Reshaping a minibinder for a phage head morphogenesis domain

The starting design is a 65-residue minibinder against a phage head morphogenesis domain-containing protein from the Pseudomonas syringae group. All structures here, and all verdicts on whether binding rises, falls or holds, come from computation rather than measurement.

Target: MKRELDLKTQVSDEELNAMRMRNLEADIAEYSRLGFEVLYMHLSGLSSVSRRSHVERSGELFTGQEMIDWWSREENSVACRCSFAAVMVDQDGKPRSELLVTRVRQARDKWLAG

Starting binder: EESLFELLKENAKSLARLAAERGNPDVEQSFTVTSDDPDDDSEAYEYVLEQRDGEYRLRPIFKLN

This is the structural model for those sequences.
């Protein structure tokens, strides 16, 4: 079962970025309609082949438009395997999922140190 | 202690629950868990958290290379 799904879901880099951008745009529109205060946390896979500039963004929070603008630049989207997670924030922009953000940043910092 | 994957899943569930409270019970949330291991880059996936009939399910939707 998993092996069949794996074969069906392979995508090119261009298809991945288009999908990532559509998912991001859909989330932005939905949470705006619902009145949620949300920022988007960049997520790097933190692999041995990750670009340092992409890792440095991991665990940081951006507006939806900032995420769209960044991936709209080809220099950032080419071969990029990073993703995002929407995170609820309070009126001051402080994340409600503090442990999640902290753990992502800790994993990033460990990668950068080593 | 919860893994990073479990924390991401719980965050997605929290957003889905809030969306359901505002009348949108079939919210899908996605995030990517990747393996960038050069020997196993075929195992990268993007996951969708589905909410259906009050239940949550994690489903892979892409194989990322």
């Amino acid at each position: 079962m998993k092996r069949e799904l794996d074969l069906k879901t392979q995508v090119s880099d261009e298809e991945l970025n288009a999908m990532r951008m559509r998912n991001l745009e859909a989330d932005i529109a939905e949470y705006s309609r619902l009145g949620f205060e949300v920022l988007y946390m960049h997520l790097s896979g933190l692999s041995s082949v990750s670009r340092r500039s992409h890792v440095e963004r991991s665990g940081e929070l951006f507006t939806g438009q900032e995420m769209i603008d960044w991936w709209s630049r080809e220099e950032n989207s080419v071969a990029c395997r990073c993703s995002f997670a929407a995170v609820m924030v309070d009126q001051d922009g402080k994340p409600r999922s503090e442990l999640l953000v902290t753990r992502v940043r800790q994993a990033r910092d460990k990668w950068l140190a080593g | 202690e919860e893994s990073l994957f479990e924390l991401l899943k719980e965050n997605a569930k929290s957003l889905a629950r809030l969306a359901a409270e505002r009348g949108n019970p079939d919210v899908e949330q996605s995030f990517t868990v990747t393996s960038d291991d050069p020997d196993d880059d075929s195992e990268a996936y993007e996951y969708v958290l589905e909410q259906r009939d009050g239940e949550y399910r994690l489903r892979p939707i892409f194989k990322l290379n």

The binder's first helix lies along a largely hydrophobic stretch of the target, including Tyr31, Phe36, Met88 and Leu100, while its strands reach target Met19, Asn23 and Ser83. Each step changes the template, meaning the best binder so far, and is compared with it.

Can you tell whether L4I with L15I improves or worsens binding?

Result: The pair is predicted to improve it and becomes the template. In the first helix, Ile4 keeps target Val104 and adds Arg103, while Ile15 retains target Tyr31, Ala86 and Met88. Branching nearer the backbone may fit these surfaces better, though neither change is tested alone.

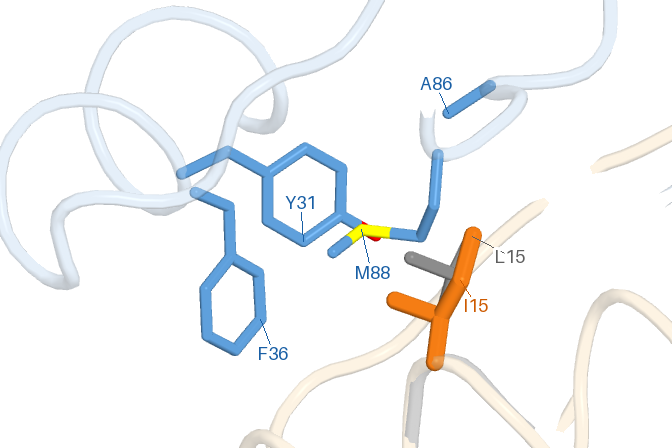
L15I beside target Tyr31, Phe36, Ala86 and Met88, with the old side chain gray, the new orange and the target's residues blue. Throughout, dashed lines are the polar contacts of just the one model drawn; a bond that most other predictions lack is treated as absent in the text.

If you tried A19S, N24S and E28K, what would you anticipate?

Result: Essentially no predicted change, so the template stays. Helix residue Ser19 loosens contact with target Phe36, while loop residue Ser24 keeps the hydrogen bond to target Glu30 and adds Arg33 and Leu34. These effects may cancel. Position 28 remains peripheral.

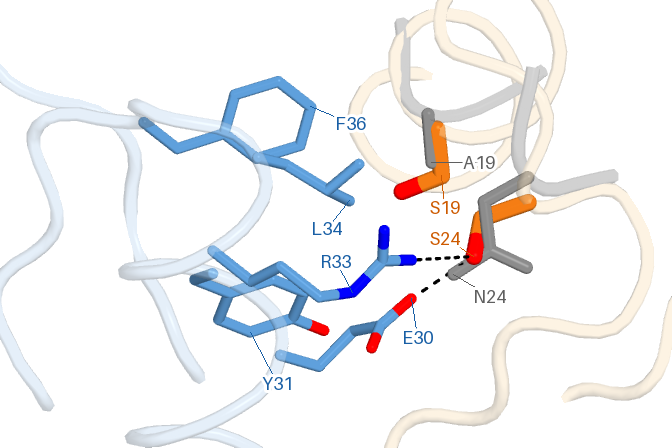
N24S and A19S near target Glu30, Arg33, Leu34 and Phe36.

Does the variant with I15Y and L64F hold on as well as before?

Result: No, it is predicted to hold less well. Tyr15 adds target Phe36, and Phe64, near the binder's end, reaches target Leu16 and Met19. However, binder Phe62 loses target Leu16, and binder Asn24 its bond to target Glu30. The larger rings may disturb their neighbours.

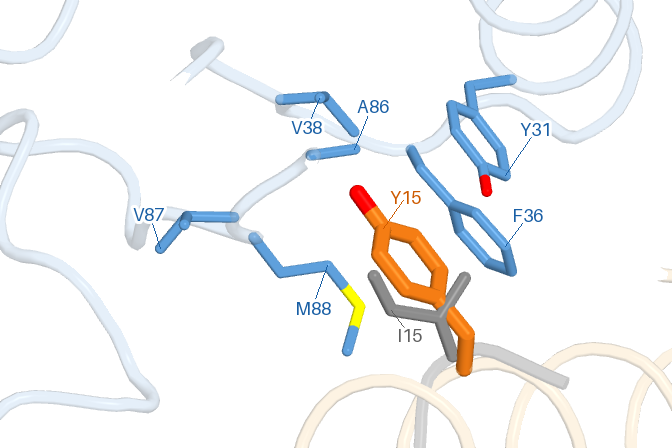
I15Y among target Tyr31, Phe36, Ala86 and Met88.

Is T32G with D39N positive, negative or null for affinity?

Result: Positive, by prediction, and both are kept. In the first strand, Thr32 rests against target Ser83; Gly32 hydrogen-bonds to it through the backbone and also pairs with the backbone of target Phe84. Removing the side chain may let the strands approach. Loop position 39 has no lasting contact either way, though its contribution cannot be excluded.

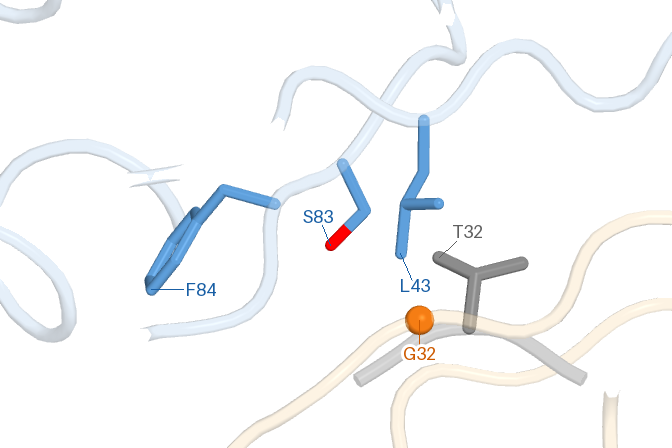
T32G beside target Leu43, Ser83 and Phe84.

Does A19G help or hurt?

Result: Neither, in the model, and Ala19 stays. Without the methyl group that meets target Phe36, glycine only grazes that ring and Leu34, suggesting this contact contributes little.

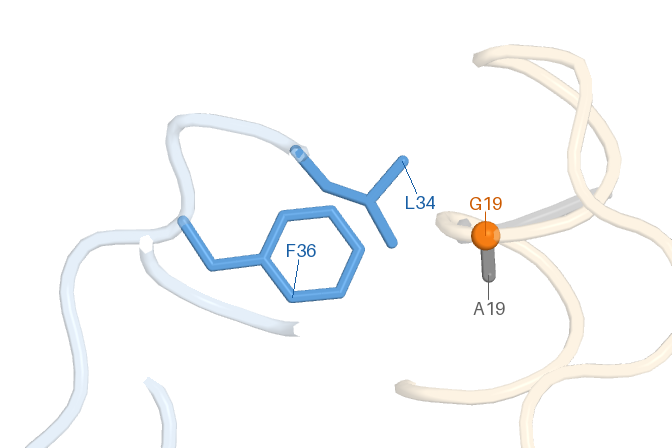
A19G near target Leu34 and Phe36.

Would D37E improve or worsen binding?

Result: It is predicted to improve it greatly, and joins the template. Asp37, in a loop, has no stable partner, whereas the longer glutamate just reaches target Lys110. Nearby, binder Thr34 gains target Val104, and binder Ser35 bonds to the backbone of target Gly45. Charge attraction may help settle the whole loop.

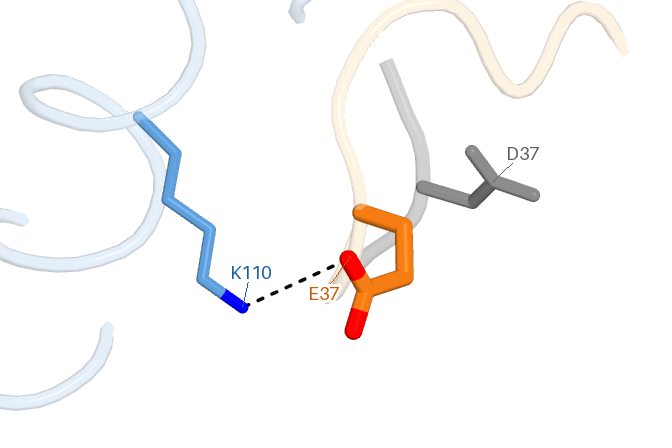
D37E with target Lys110.

What would you expect from F31L?

Result: A large predicted decline. Phe31, in the first strand, lies against target Ala85. Leucine loses that contact and the binder shifts, so the ring's size and flat shape probably help seat the strand.

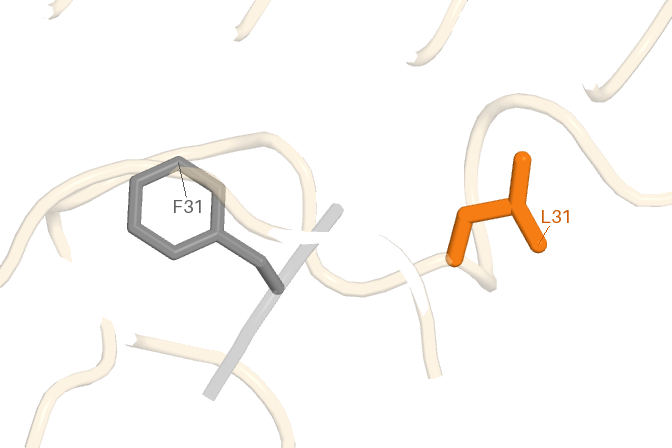
F31L, with the old binder overlaid on the new pose.

Does the S14A variant grip the target equally well?

Result: Yes, about as well in the model, so Ser14 stays. Neither side chain at this helix position engages the target consistently.

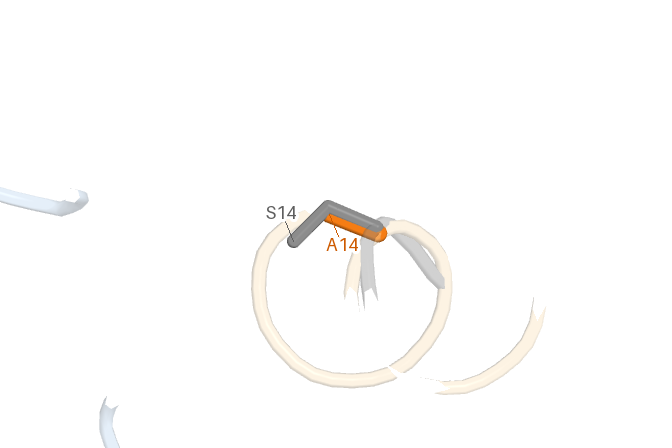
S14A, with no target residue close enough to draw.

How would you rate L8D, S30L and G32N together for affinity?

Result: Strongly negative in the prediction, with no reliable bound arrangement. Asp8 puts charge where leucine meets target Leu43 and Leu100. Leu30 removes the hydroxyl that bonds to target Asp27, and Asn32 adds bulk where the backbone pairs with target Phe84. Any could be responsible.

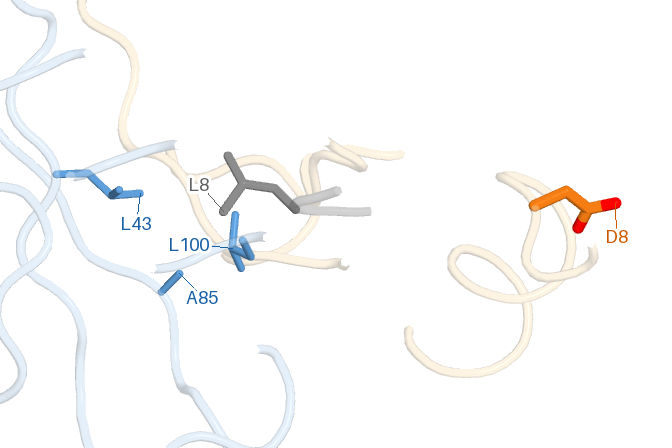
L8D overlaid on the earlier pose, near target Leu43, Ala85 and Leu100.

Do Q29V, S35P and I61L help or hurt?

Result: They are predicted to help, and all enter the template. Val29 gives up a hydrogen bond to target Tyr31. Pro35 trades its predecessor's bond for packing against target Gly45 and Leu46, perhaps stiffening the loop. In the third strand, Leu61 keeps the backbone pairing with target Leu5 and adds Lys2. The credit cannot be divided.

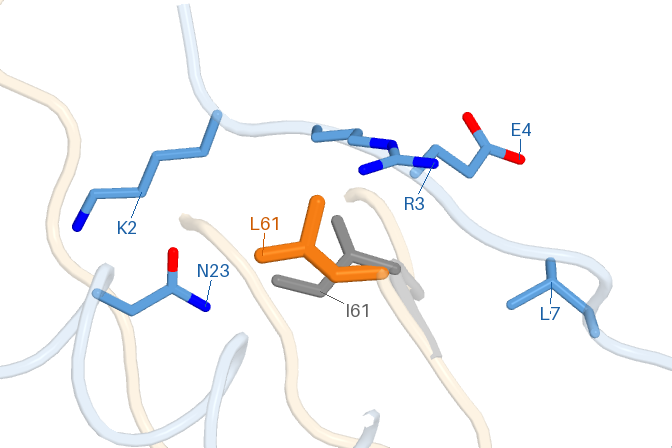
I61L near target Lys2, Arg3, Glu4 and Leu7.

Can you tell whether A19L, F31P and F62Y improve or worsen binding?

Result: They worsen predicted binding sharply, and the binder moves. Leu19 adds target Tyr31, but Pro31 loses target Ala85, and binder Gly32 no longer pairs with target Phe84. Tyr62 abandons the third strand's contacts with target Leu5, Leu16, Met19 and Arg20. Proline suits strands poorly, and a hydroxyl may be unwelcome in that mostly oily site.

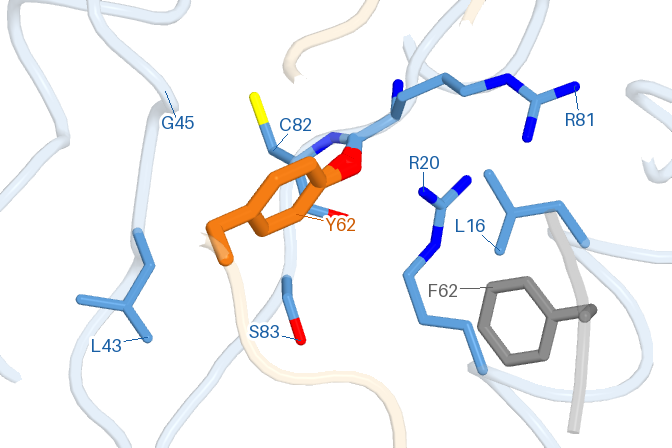
F62Y, with the old binder overlaid on the new pose, near target Leu16, Arg20 and Arg81.

If you tried N24G, D36T and L61M, what would you anticipate?

Result: A predicted decline. In the loops, Gly24 loses the hydrogen bond to target Glu30, and Thr36 the salt bridge to target Arg103. Met61 adds target Arg3 and Glu4, apparently too little compensation.

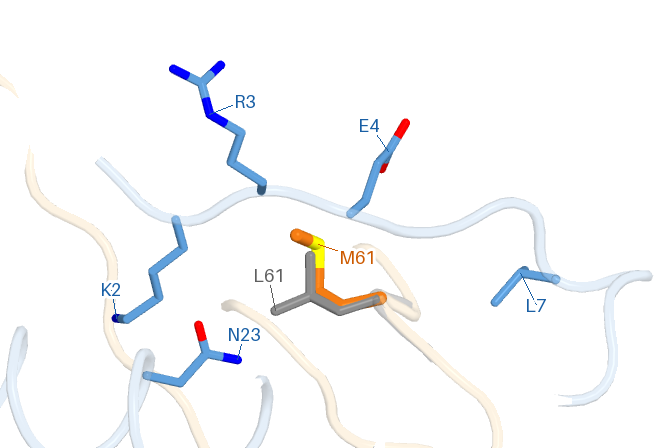
L61M near target Lys2, Arg3 and Glu4.

Does the V27W variant hold on as well as before?

Result: Yes, about equally in the model, so Val27 stays. The tryptophan extends from its loop across target Ala26, Asp27, Glu30 and Tyr31, which valine scarcely reaches. Binder Ser30 meanwhile loses its bonds to target Asp27, possibly offsetting the gain.

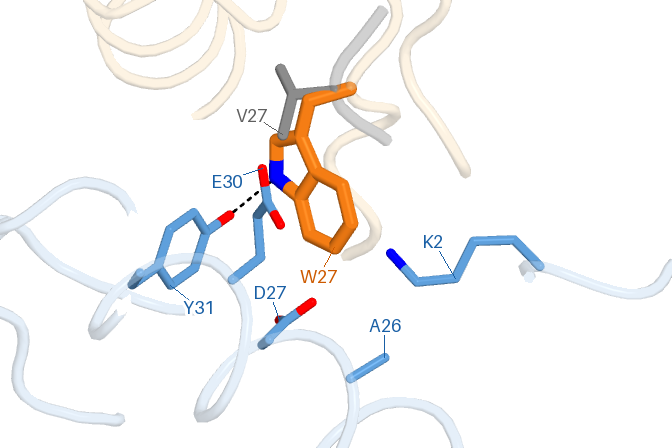
V27W beside target Ala26, Asp27, Glu30 and Tyr31.

Is S3H with R59K positive, negative or null for affinity?

Result: Null, most likely, and neither is kept. Position 3 loses a marginal contact with target Arg103. In the third strand, Lys59 fails to maintain arginine's salt bridge to target Glu4, which therefore seems dispensable.

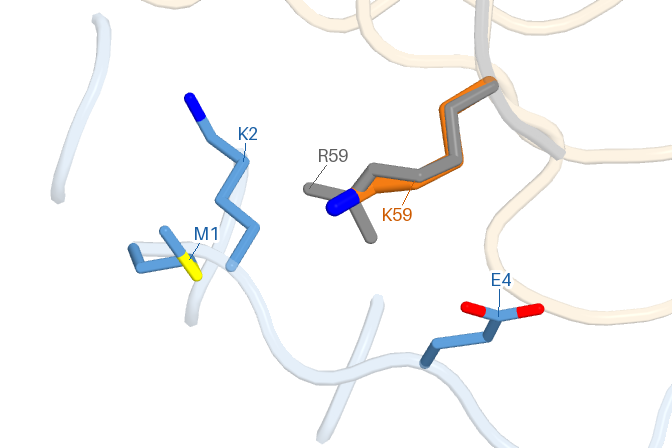
R59K near target Met1, Lys2 and Glu4.

Do E28Y and L64E help or hurt?

Result: They hurt predicted binding badly. Loop residue Glu28 lies against target Met1 and hydrogen-bonds with Lys2; tyrosine loses both. Glu64 gives up leucine's contact with target Ser83. Either loss could loosen an edge of the interface.

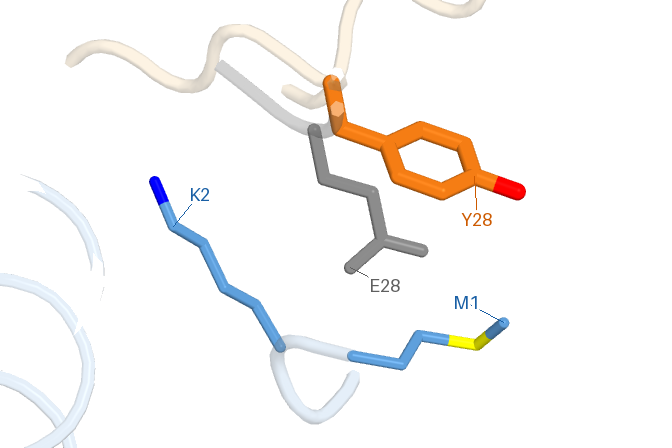
E28Y with target Met1 and Lys2.

Would L7F, N11L and L64M improve or worsen binding?

Result: They are predicted to worsen it greatly, leaving no dependable placement. Phe7 may crowd leucine's site against target Leu99, Leu100 and Arg103. Leu11 cannot supply asparagine's hydrogen bonds to target Ser97 and the Ala86 backbone. Met64 alters the contact at target Ser83, and the causes remain entangled.

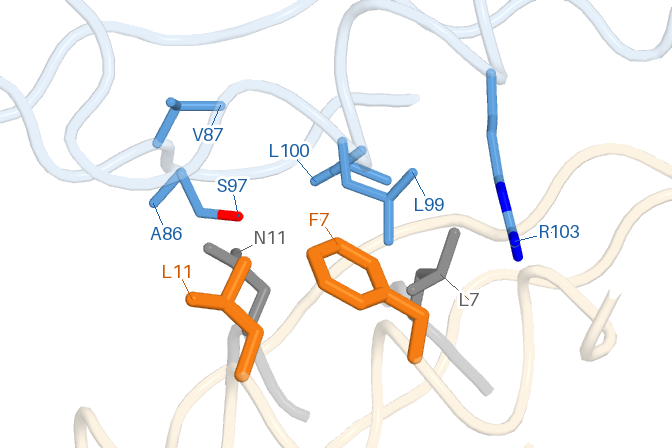
L7F and N11L near target Ala86, Ser97, Leu99, Leu100 and Arg103.

What would you expect from L8P, T34E and L61Q?

Result: A steep predicted decline, with no trustworthy complex. Proline may break the helix at target Leu100. Glu34 brings charge to threonine's site against target Leu43 and Val104, and Gln61 makes the packing at target Lys2 more polar. None is tested separately.

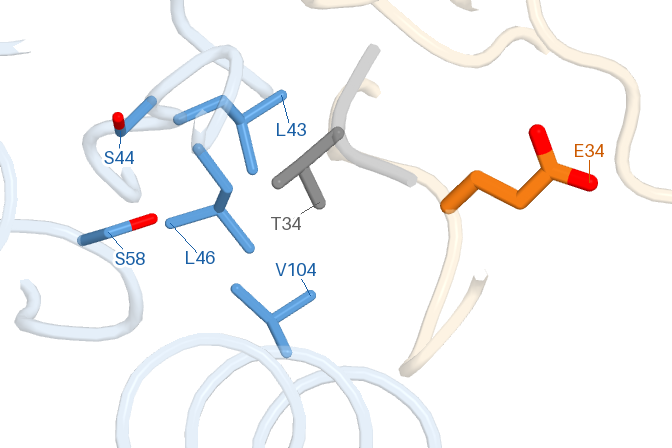
T34E overlaid on the earlier pose, near target Leu43, Ser44 and Val104.

Does the variant with Y45K and L64G keep as firm a hold?

Result: No, its predicted hold is far weaker. Lys45 loses the second strand's aromatic contact with target Leu7, which binder Pro60 also releases, and Gly64 loses target Ser83. Less hydrophobic cover is a plausible cause.

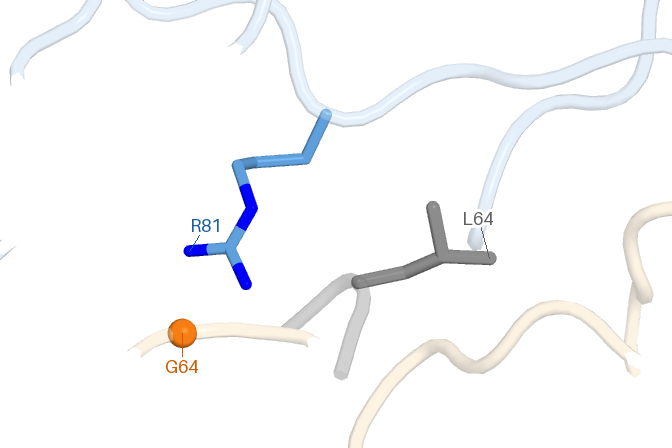
L64G, with the old binder overlaid on the new pose, near target Arg81.

The best design overall carries L4I, L15I, Q29V, T32G, S35P, D37E, D39N and I61L. It is predicted to bind far better than the start, with a confidently modelled interface.

Final binder: EESIFELLKENAKSIARLAAERGNPDVEVSFGVTPDEPNDDSEAYEYVLEQRDGEYRLRPLFKLN

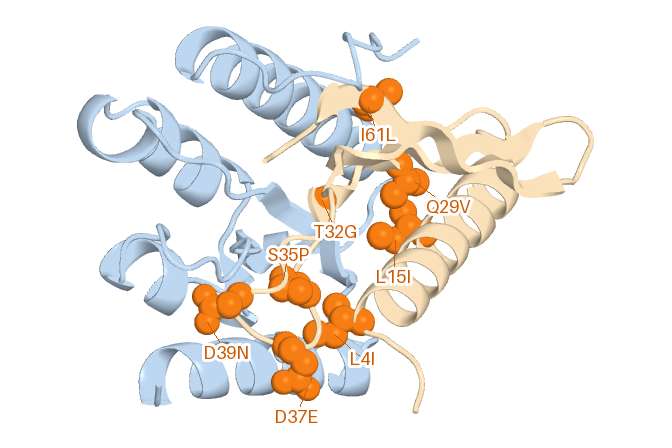
The final complex, with the target pale blue, the binder pale orange and changed side chains as orange spheres.

The predictions favor a helix with aliphatic side chains at binder positions 4, 7, 8 and 15, and Asn11 supplying hydrogen bonds among them. They favor Phe31 against target Ala85, Gly32 pairing with target Phe84, and hydrophobic packing from binder Tyr45, Leu61, Phe62 and Leu64. In the loops, they favor a polar binder residue 24, Glu28 beside target Lys2, and Asp36 and Glu37, which in the final model form salt bridges with target Arg103 and Lys110.

The clearest single-change evidence supports Glu37 and Phe31, while binder positions 14 and 19 tolerate small alternatives. Combined changes argue, less directly, against charge at hydrophobic contacts, proline within the helix or first strand, and bulk that displaces existing hydrogen bonds.